Interviewer: The target is a DUF1653 domain-containing protein from Halodesulfovibrio: MYYRHFKGKFYQTVAEALDTTTEEVVVIYRTLYASDHVWFTRPAAEFYGEKELADGTHVKRFAPVEKDQLPHEVQEYLKKHPVQGFL

The starting nanobody, numbered sequentially along its chain, is: QVQLQESGGGLVQAGGSLRLSCTTSGRTSNIDEYSWFRQAPGEEREFVGAILVVADYTYYADSVKGRFTISRDNAKNTFYLQMNSLKTEDTAVYYCAAKEESPNDDNDVPDYWGQGTQVTVSS

Backbone model:
Amino acid sequence: MYYRHFKGKFYQTVAEALDTTTEEVVVIYRTLYASDHVWFTRPAAEFYGEKELADGTHVKRFAPVEKDQLPHEVQEYLKKHPVQGFL
Amino acid sequence: QVQLQESGGGLVQAGGSLRLSCTTSGRTSNIDEYSWFRQAPGEEREFVGAILVVADYTYYADSVKGRFTISRDNAKNTFYLQMNSLKTEDTAVYYCAAKEESPNDDNDVPDYWGQGTQVTVSS
Repeated sequence: MYYRHFKGKFYQTVAEALDTTTEEVVVIYRTLYASDHVWFTRPAAEFYGEKELADGTHVKRFAPVEKDQLPHEVQEYLKKHPVQGFL
Repeated sequence: QVQLQESGGGLVQAGGSLRLSCTTSGRTSNIDEYSWFRQAPGEEREFVGAILVVADYTYYADSVKGRFTISRDNAKNTFYLQMNSLKTEDTAVYYCAAKEESPNDDNDVPDYWGQGTQVTVSS
């Protein structure tokens, strides 16, 4: 599943997991651009929720995007960096 | 290591205009948000406006919406605050700020701050 963050960059979700310490479901996702870390987590309620901007407006934190609607550069990144080695 | 320097502050009559500049230097390639804040004497620092670099999206506090505009000149490593229809309540020290990209943390607390520039609006 592919997402656009409200700041404009793109991400891919790969799994959900239970955090045994917090007992919350977390979303496991990666950047679709070069980064110092490949994998990141957030609580599912946060990932699928809204972000309140400093002017009090609310936006989807991550908006779903179809693969064929991703920018060309992001689609090229996906071809070069498949989800291998983690799954 | 990002450095920010404000300029363009001064004394201006109510109803007038002023443009502030924020010159950026250092490792700016990882900055995903630039913003302006202001602080009047005895008050908490308040948000004025921001630009989301990648999204190319600006947003503003209600108190300045329609009067203030943020823009960038990437060739000069500078972003601006155009302040129009100034009011005496706009008197403050204005700070520019920058936020580094963080894929796992999108809070709105800036990582880097300028030293501030005084804007004084007289009636």

Designer: None of these binders has been made or tested, so every structure and binding effect is a prediction.

Interviewer: Binder D106 touches target H5, F6 and K51, forms salt bridges with R42 and R61, and lies near E46. What happens to binding with D to S at position 106, in CDR3?

Designer: It is predicted to improve, and this variant becomes the reference. S106 only grazes target K51 and R61, while binder D105 takes over H5 and F6. Binder P103 and N104 lose some contacts. The loop may fit better with D105 in that spot.

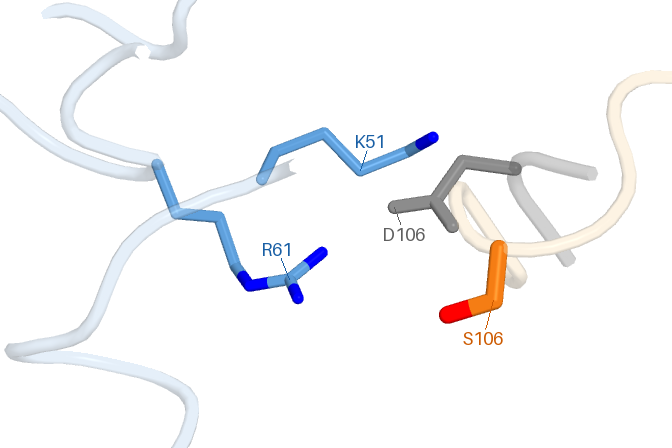
D to S at 106 near target K51 and R61, with the old binder overlaid on the new pose (old side chain gray, new orange, target blue). Each close-up shows one of several predicted models, with close polar atoms joined by dashes; the text counts only contacts that most of the models share.

Interviewer: Binder Y59, in CDR2, rests against target L53, A54 and D55. Binder D105 hydrogen-bonds to target H5, touches F6 and pairs with R42 and R61. True or false: Y to F at position 59 plus D to Y at position 105 strengthens binding.

Designer: False; predicted binding gets much weaker. F59 keeps the same neighbours. Y105 reaches target H5, K7 and Y11 but loses the arginine salt bridges. That loss is the likelier cause, though the replacements come together.

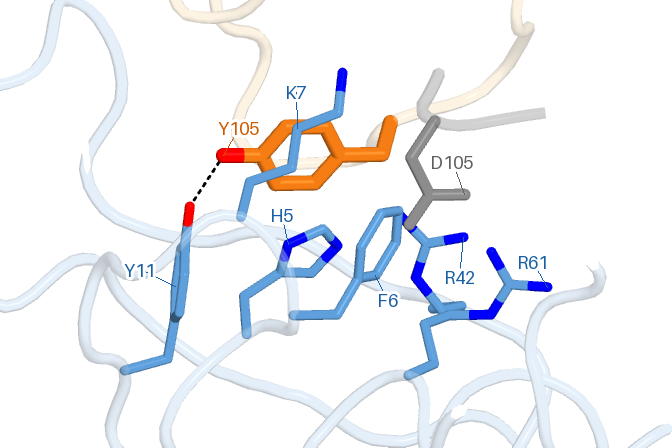
D to Y at 105, with target H5, F6, K7, Y11, R42 and R61.

Interviewer: In CDR2, A55 sits against target K7, sharing a backbone hydrogen bond, and binder Y57 skims target L53. Does A to W at position 55 with Y to W at position 57 make the binder stickier?

Designer: No, far less sticky in the model. Neither tryptophan can be placed reliably, so crowding is only a guess.

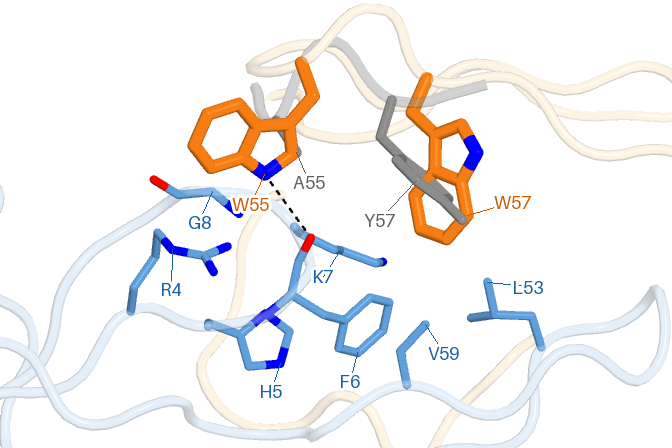
A to W at 55 and Y to W at 57, with target F6, K7, G8 and L53.

Interviewer: Binder D105 holds target H5, F6, R42 and R61. What happens with D to S at position 105?

Designer: Computed binding gets weaker. Serine makes only a backbone hydrogen bond to target R42. Binder E101 and P103 gain contacts, which apparently cannot make up for the lost salt bridges.

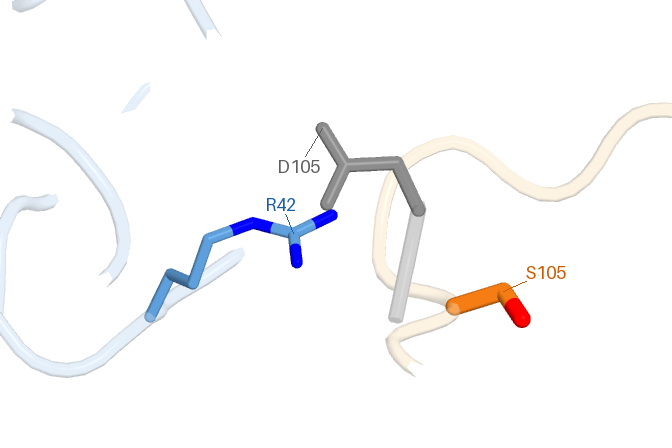
D to S at 105 beside target R42, with the old binder overlaid on the new pose.

Interviewer: Binder Y59 lies along target L53, A54 and D55. True or false: Y to R at position 59 strengthens binding.

Designer: False; it is expected to weaken sharply. The arginine's placement is uncertain, so contacts cannot explain this. Perhaps that target loop needs an aromatic face.

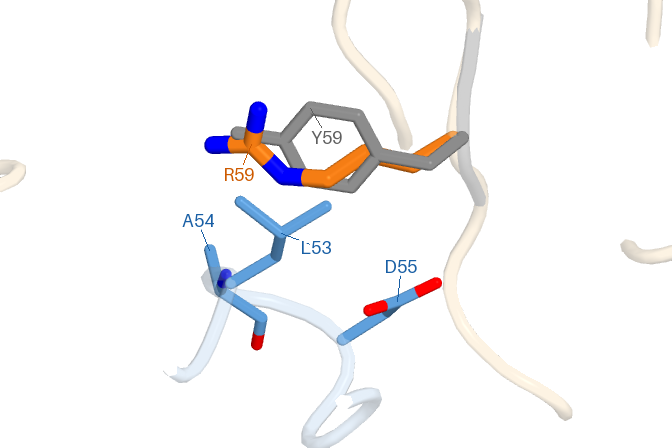
Y to R at 59, overlaid on the earlier pose, with target L53, A54 and D55.

Interviewer: Does D to G at position 105, removing the side chain that pairs with target R42 and R61, make the binder stickier?

Designer: No, much less sticky by prediction, and no dependable arrangement emerges. Glycine removes the charge and may also loosen the loop.

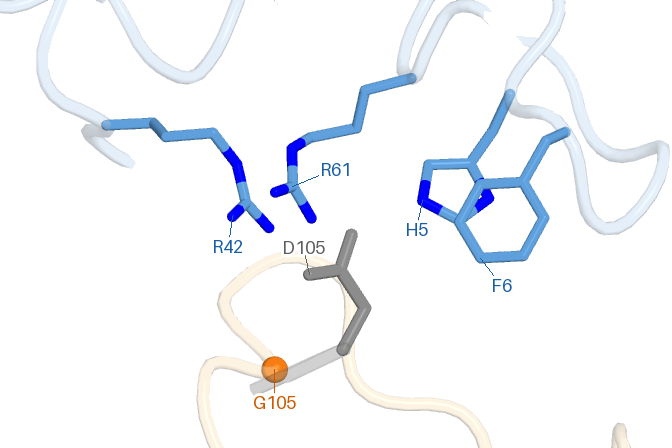
D to G at 105, with target H5, F6, R42 and R61.

Interviewer: L52, in the binder's CDR2, leans on target F6 and K7. What happens with L to N at position 52?

Designer: Modelled binding falls steeply, and the geometry is unresolved. A polar amide plausibly suits the target's phenyl ring and lysine carbon chain less well than leucine does.

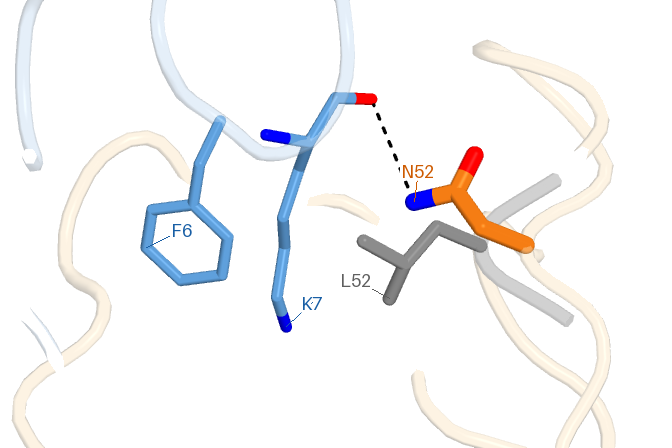
L to N at 52, with target F6 and K7.

Interviewer: Back to binder D105, between target H5 and the arginines. True or false: D to Q at position 105 strengthens binding.

Designer: False; the prediction is far weaker binding. Glutamine touches only target H5, although binder E101 and P103 gain contacts. A longer, neutral side chain seems a poor substitute for the carboxylate.

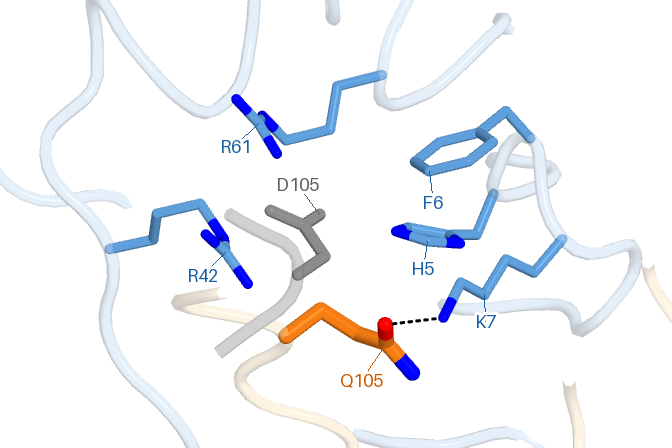
D to Q at 105, with target H5, F6, K7, R42 and R61.

Interviewer: Binder A55 meets target K7 backbone to backbone. Does A to S at position 55 make the binder stickier?

Designer: No, it is computed to be much less sticky, with no trustworthy placement. Such a close approach may leave little room for even a hydroxyl.

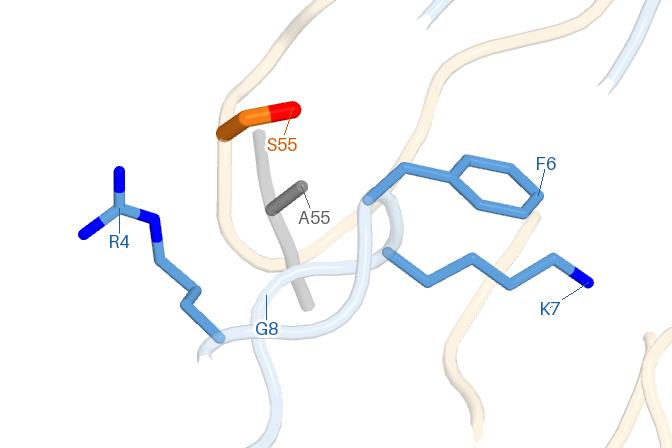
A to S at 55, with target R4, F6, K7 and G8.

Interviewer: P103, in CDR3, touches target F40 and makes a backbone hydrogen bond to R42. What happens with P to Y at position 103?

Designer: Predicted binding improves, and this becomes the reference, keeping S106. Tyrosine gives up that hydrogen bond but lies against target H37 as well as F40. Its broad ring probably covers this aromatic patch better.

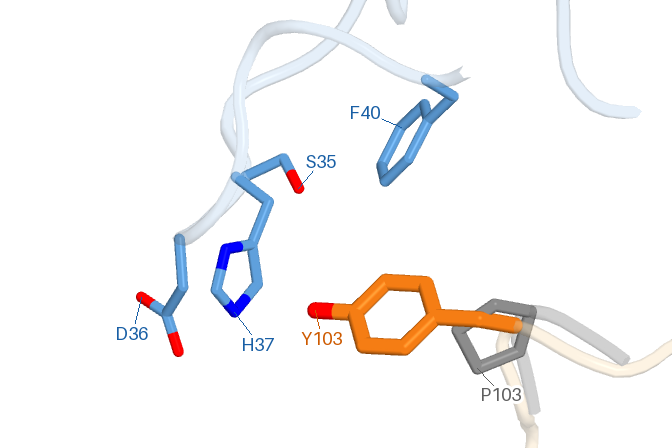
P to Y at 103, with target S35, D36, H37 and F40.

Interviewer: In this reference, binder A55 still bonds to target K7. True or false: A to S at position 55 now strengthens binding.

Designer: False; modelled binding is again far weaker. Serine only brushes target R4, K7 and G8, and the backbone hydrogen bond is gone. That supports the idea of a snug fit around alanine.

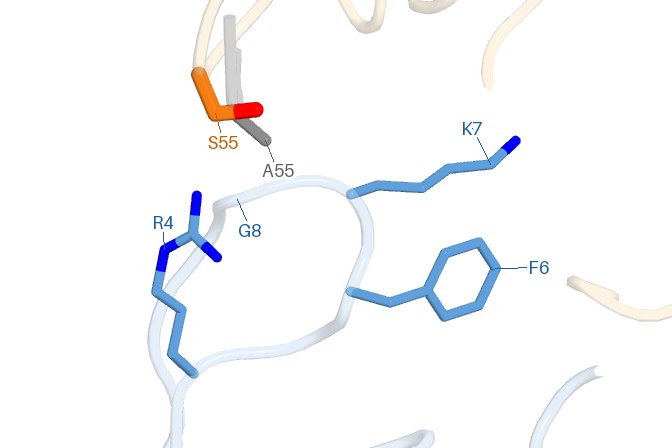
A to S at 55, beside target R4, F6, K7 and G8.

Interviewer: Binder L52 now rests on target F6, and binder S106 hardly reaches target K51 and R61. Does L to F at position 52 with S to D at position 106 make it stickier?

Designer: Yes, stickier by prediction, and both enter the reference. F52 spans target F6, K7 and L53. The restored D106 forms salt bridges with target K51 and R61, a different job from its original one, since binder D105 keeps target H5. Added nonpolar contact and charge pairing could each help, but neither replacement is tried alone.

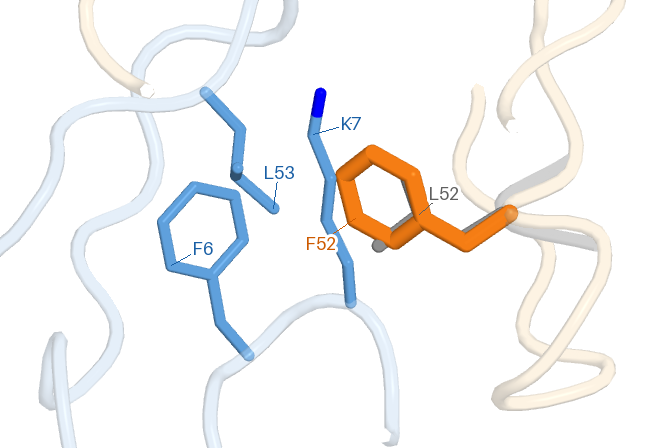
L to F at 52, with target F6, K7 and L53.

Interviewer: D32, in CDR1, forms a salt bridge with target K7. Binder D105 holds target H5, F6 and the arginines, now with a backbone hydrogen bond to K51. What happens with D to K at position 32 and D to N at position 105?

Designer: Expected binding drops greatly, and neither residue's location is certain. Lysine might repel target K7, and asparagine lacks the charge that suits the arginines. Either or both could be responsible.

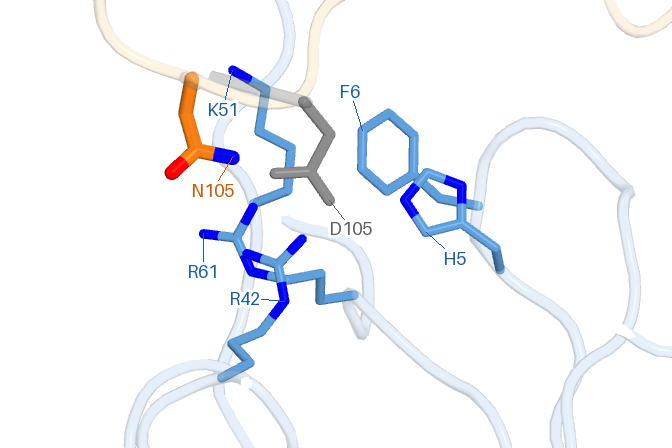
D to N at 105, overlaid on the earlier pose, with target H5, F6, R42, K51 and R61.

Interviewer: Binder Y59 still covers target L53 through D55. True or false: Y to D at position 59 strengthens binding.

Designer: False; computed binding is much weaker. The aspartate touches only target D55, a like charge. Binder F52 loses target F6 and L53, though binder Y57 picks up the latter. Repulsion may contribute, but arginine also fares badly here, so losing the ring probably matters.

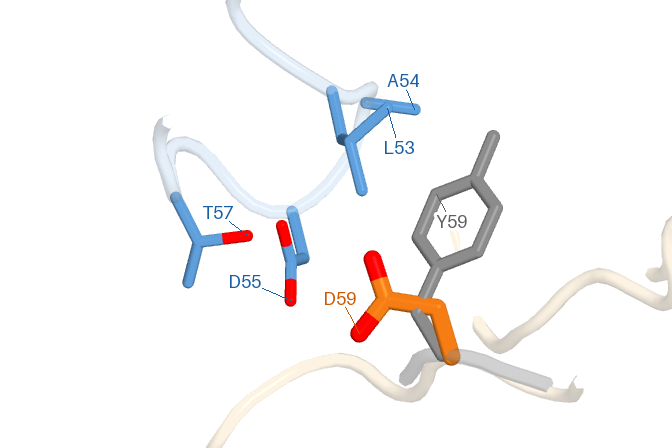
Y to D at 59, with target L53, A54, D55 and T57.

Interviewer: Binder D32 and A55 both grip target K7. Does D to T at position 32 with A to I at position 55 make the binder stickier?

Designer: No, far less sticky as modelled. T32 merely grazes target K7, and I55 skims target F6, K7 and G8. Binder V54 loses target K9, and binder K65 loses its salt bridge to target D55. Losing the salt bridge and backbone bond at K7 is a likely reason, with neither replacement singled out.

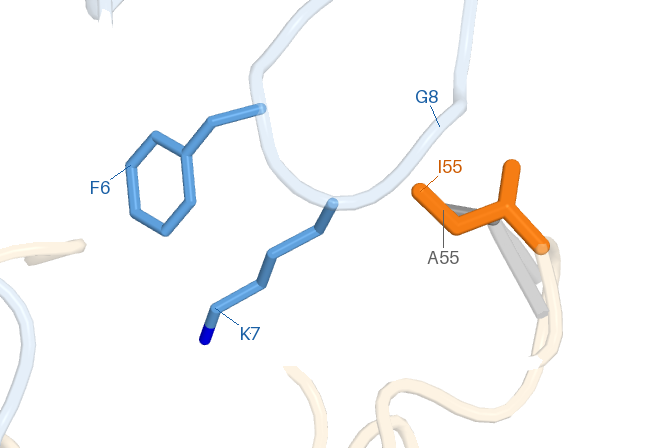
A to I at 55, with target F6, K7 and G8.

Interviewer: In CDR2, V54 contacts target G8 and K9, while binder A55 bonds to target K7. What happens with V to A at position 54 and A to S at position 55?

Designer: Predicted binding gets weaker. Binder A54 keeps only target G8, and S55 loses the backbone bond, lightly touching target K7 and G8. The drop is milder than with serine alone in earlier references, which the contacts don't explain.

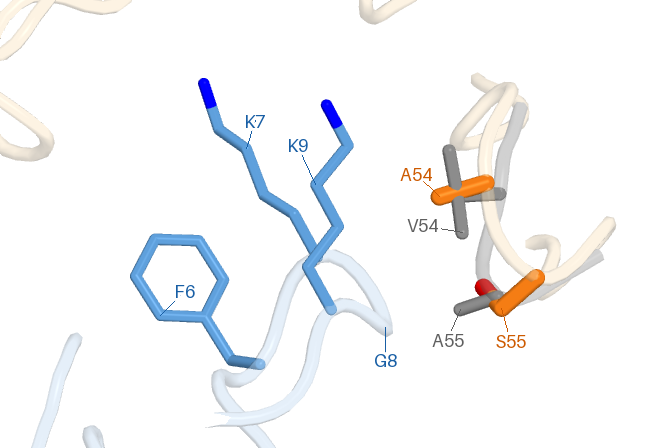
V to A at 54 and A to S at 55, with target F6, K7, G8 and K9.

Interviewer: Binder D105 remains paired with target R42 and R61. True or false: D to Y at position 105, alone, strengthens binding.

Designer: False; it is predicted to weaken greatly. Tyrosine lies against target H5, K7 and K9, with a backbone hydrogen bond to K7. Binder D106 trades target K51 for R42, and binder E33 pairs with target K7. These shifts apparently cannot replace a short acid at 105.

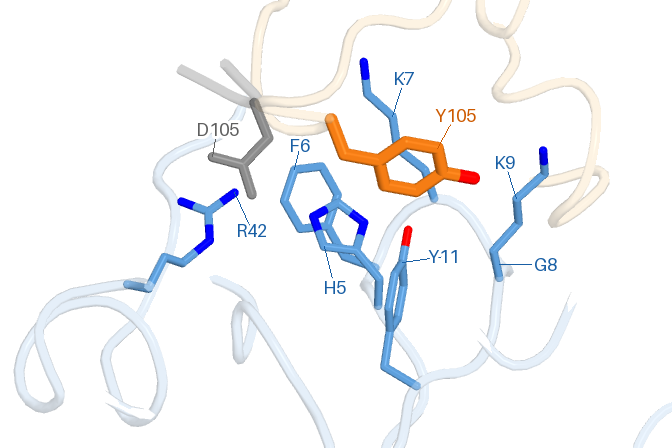
D to Y at 105, with target H5, K7, K9 and R42.

Interviewer: Which design comes out best overall?

Designer: The one with L to F at position 52 and P to Y at position 103, with 106 back to aspartate. Its predicted binding is far better than the starting design's, and its interface is modelled with confidence: QVQLQESGGGLVQAGGSLRLSCTTSGRTSNIDEYSWFRQAPGEEREFVGAIFVVADYTYYADSVKGRFTISRDNAKNTFYLQMNSLKTEDTAVYYCAAKEESYNDDNDVPDYWGQGTQVTVSS

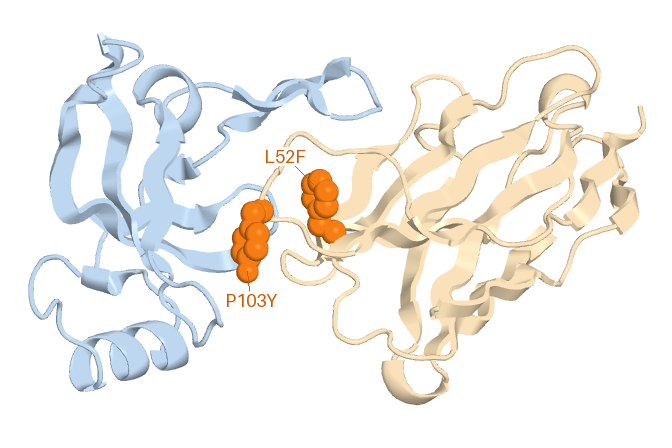
The whole final complex, target pale blue and binder pale orange, with side chains that differ from the start as orange spheres.

Interviewer: What does this target want from a binder?

Designer: In CDR3, the predictions favor aspartate at 105, facing target H5, R42 and R61, and tyrosine at 103, against target H37 and F40. In CDR2, they favor a small alanine at 55, against target K7, and tyrosine at 59, along target L53 through D55.

Support is less direct for positions changed in pairs: phenylalanine at 52 over target F6, aspartate at 106 near target K51 and R61, aspartate at 32 beside target K7, and valine at 54 on target G8 and K9. The predictions argue against neutral residues at 105, anything larger than alanine at 55, a charge at 59, and a polar amide at 52.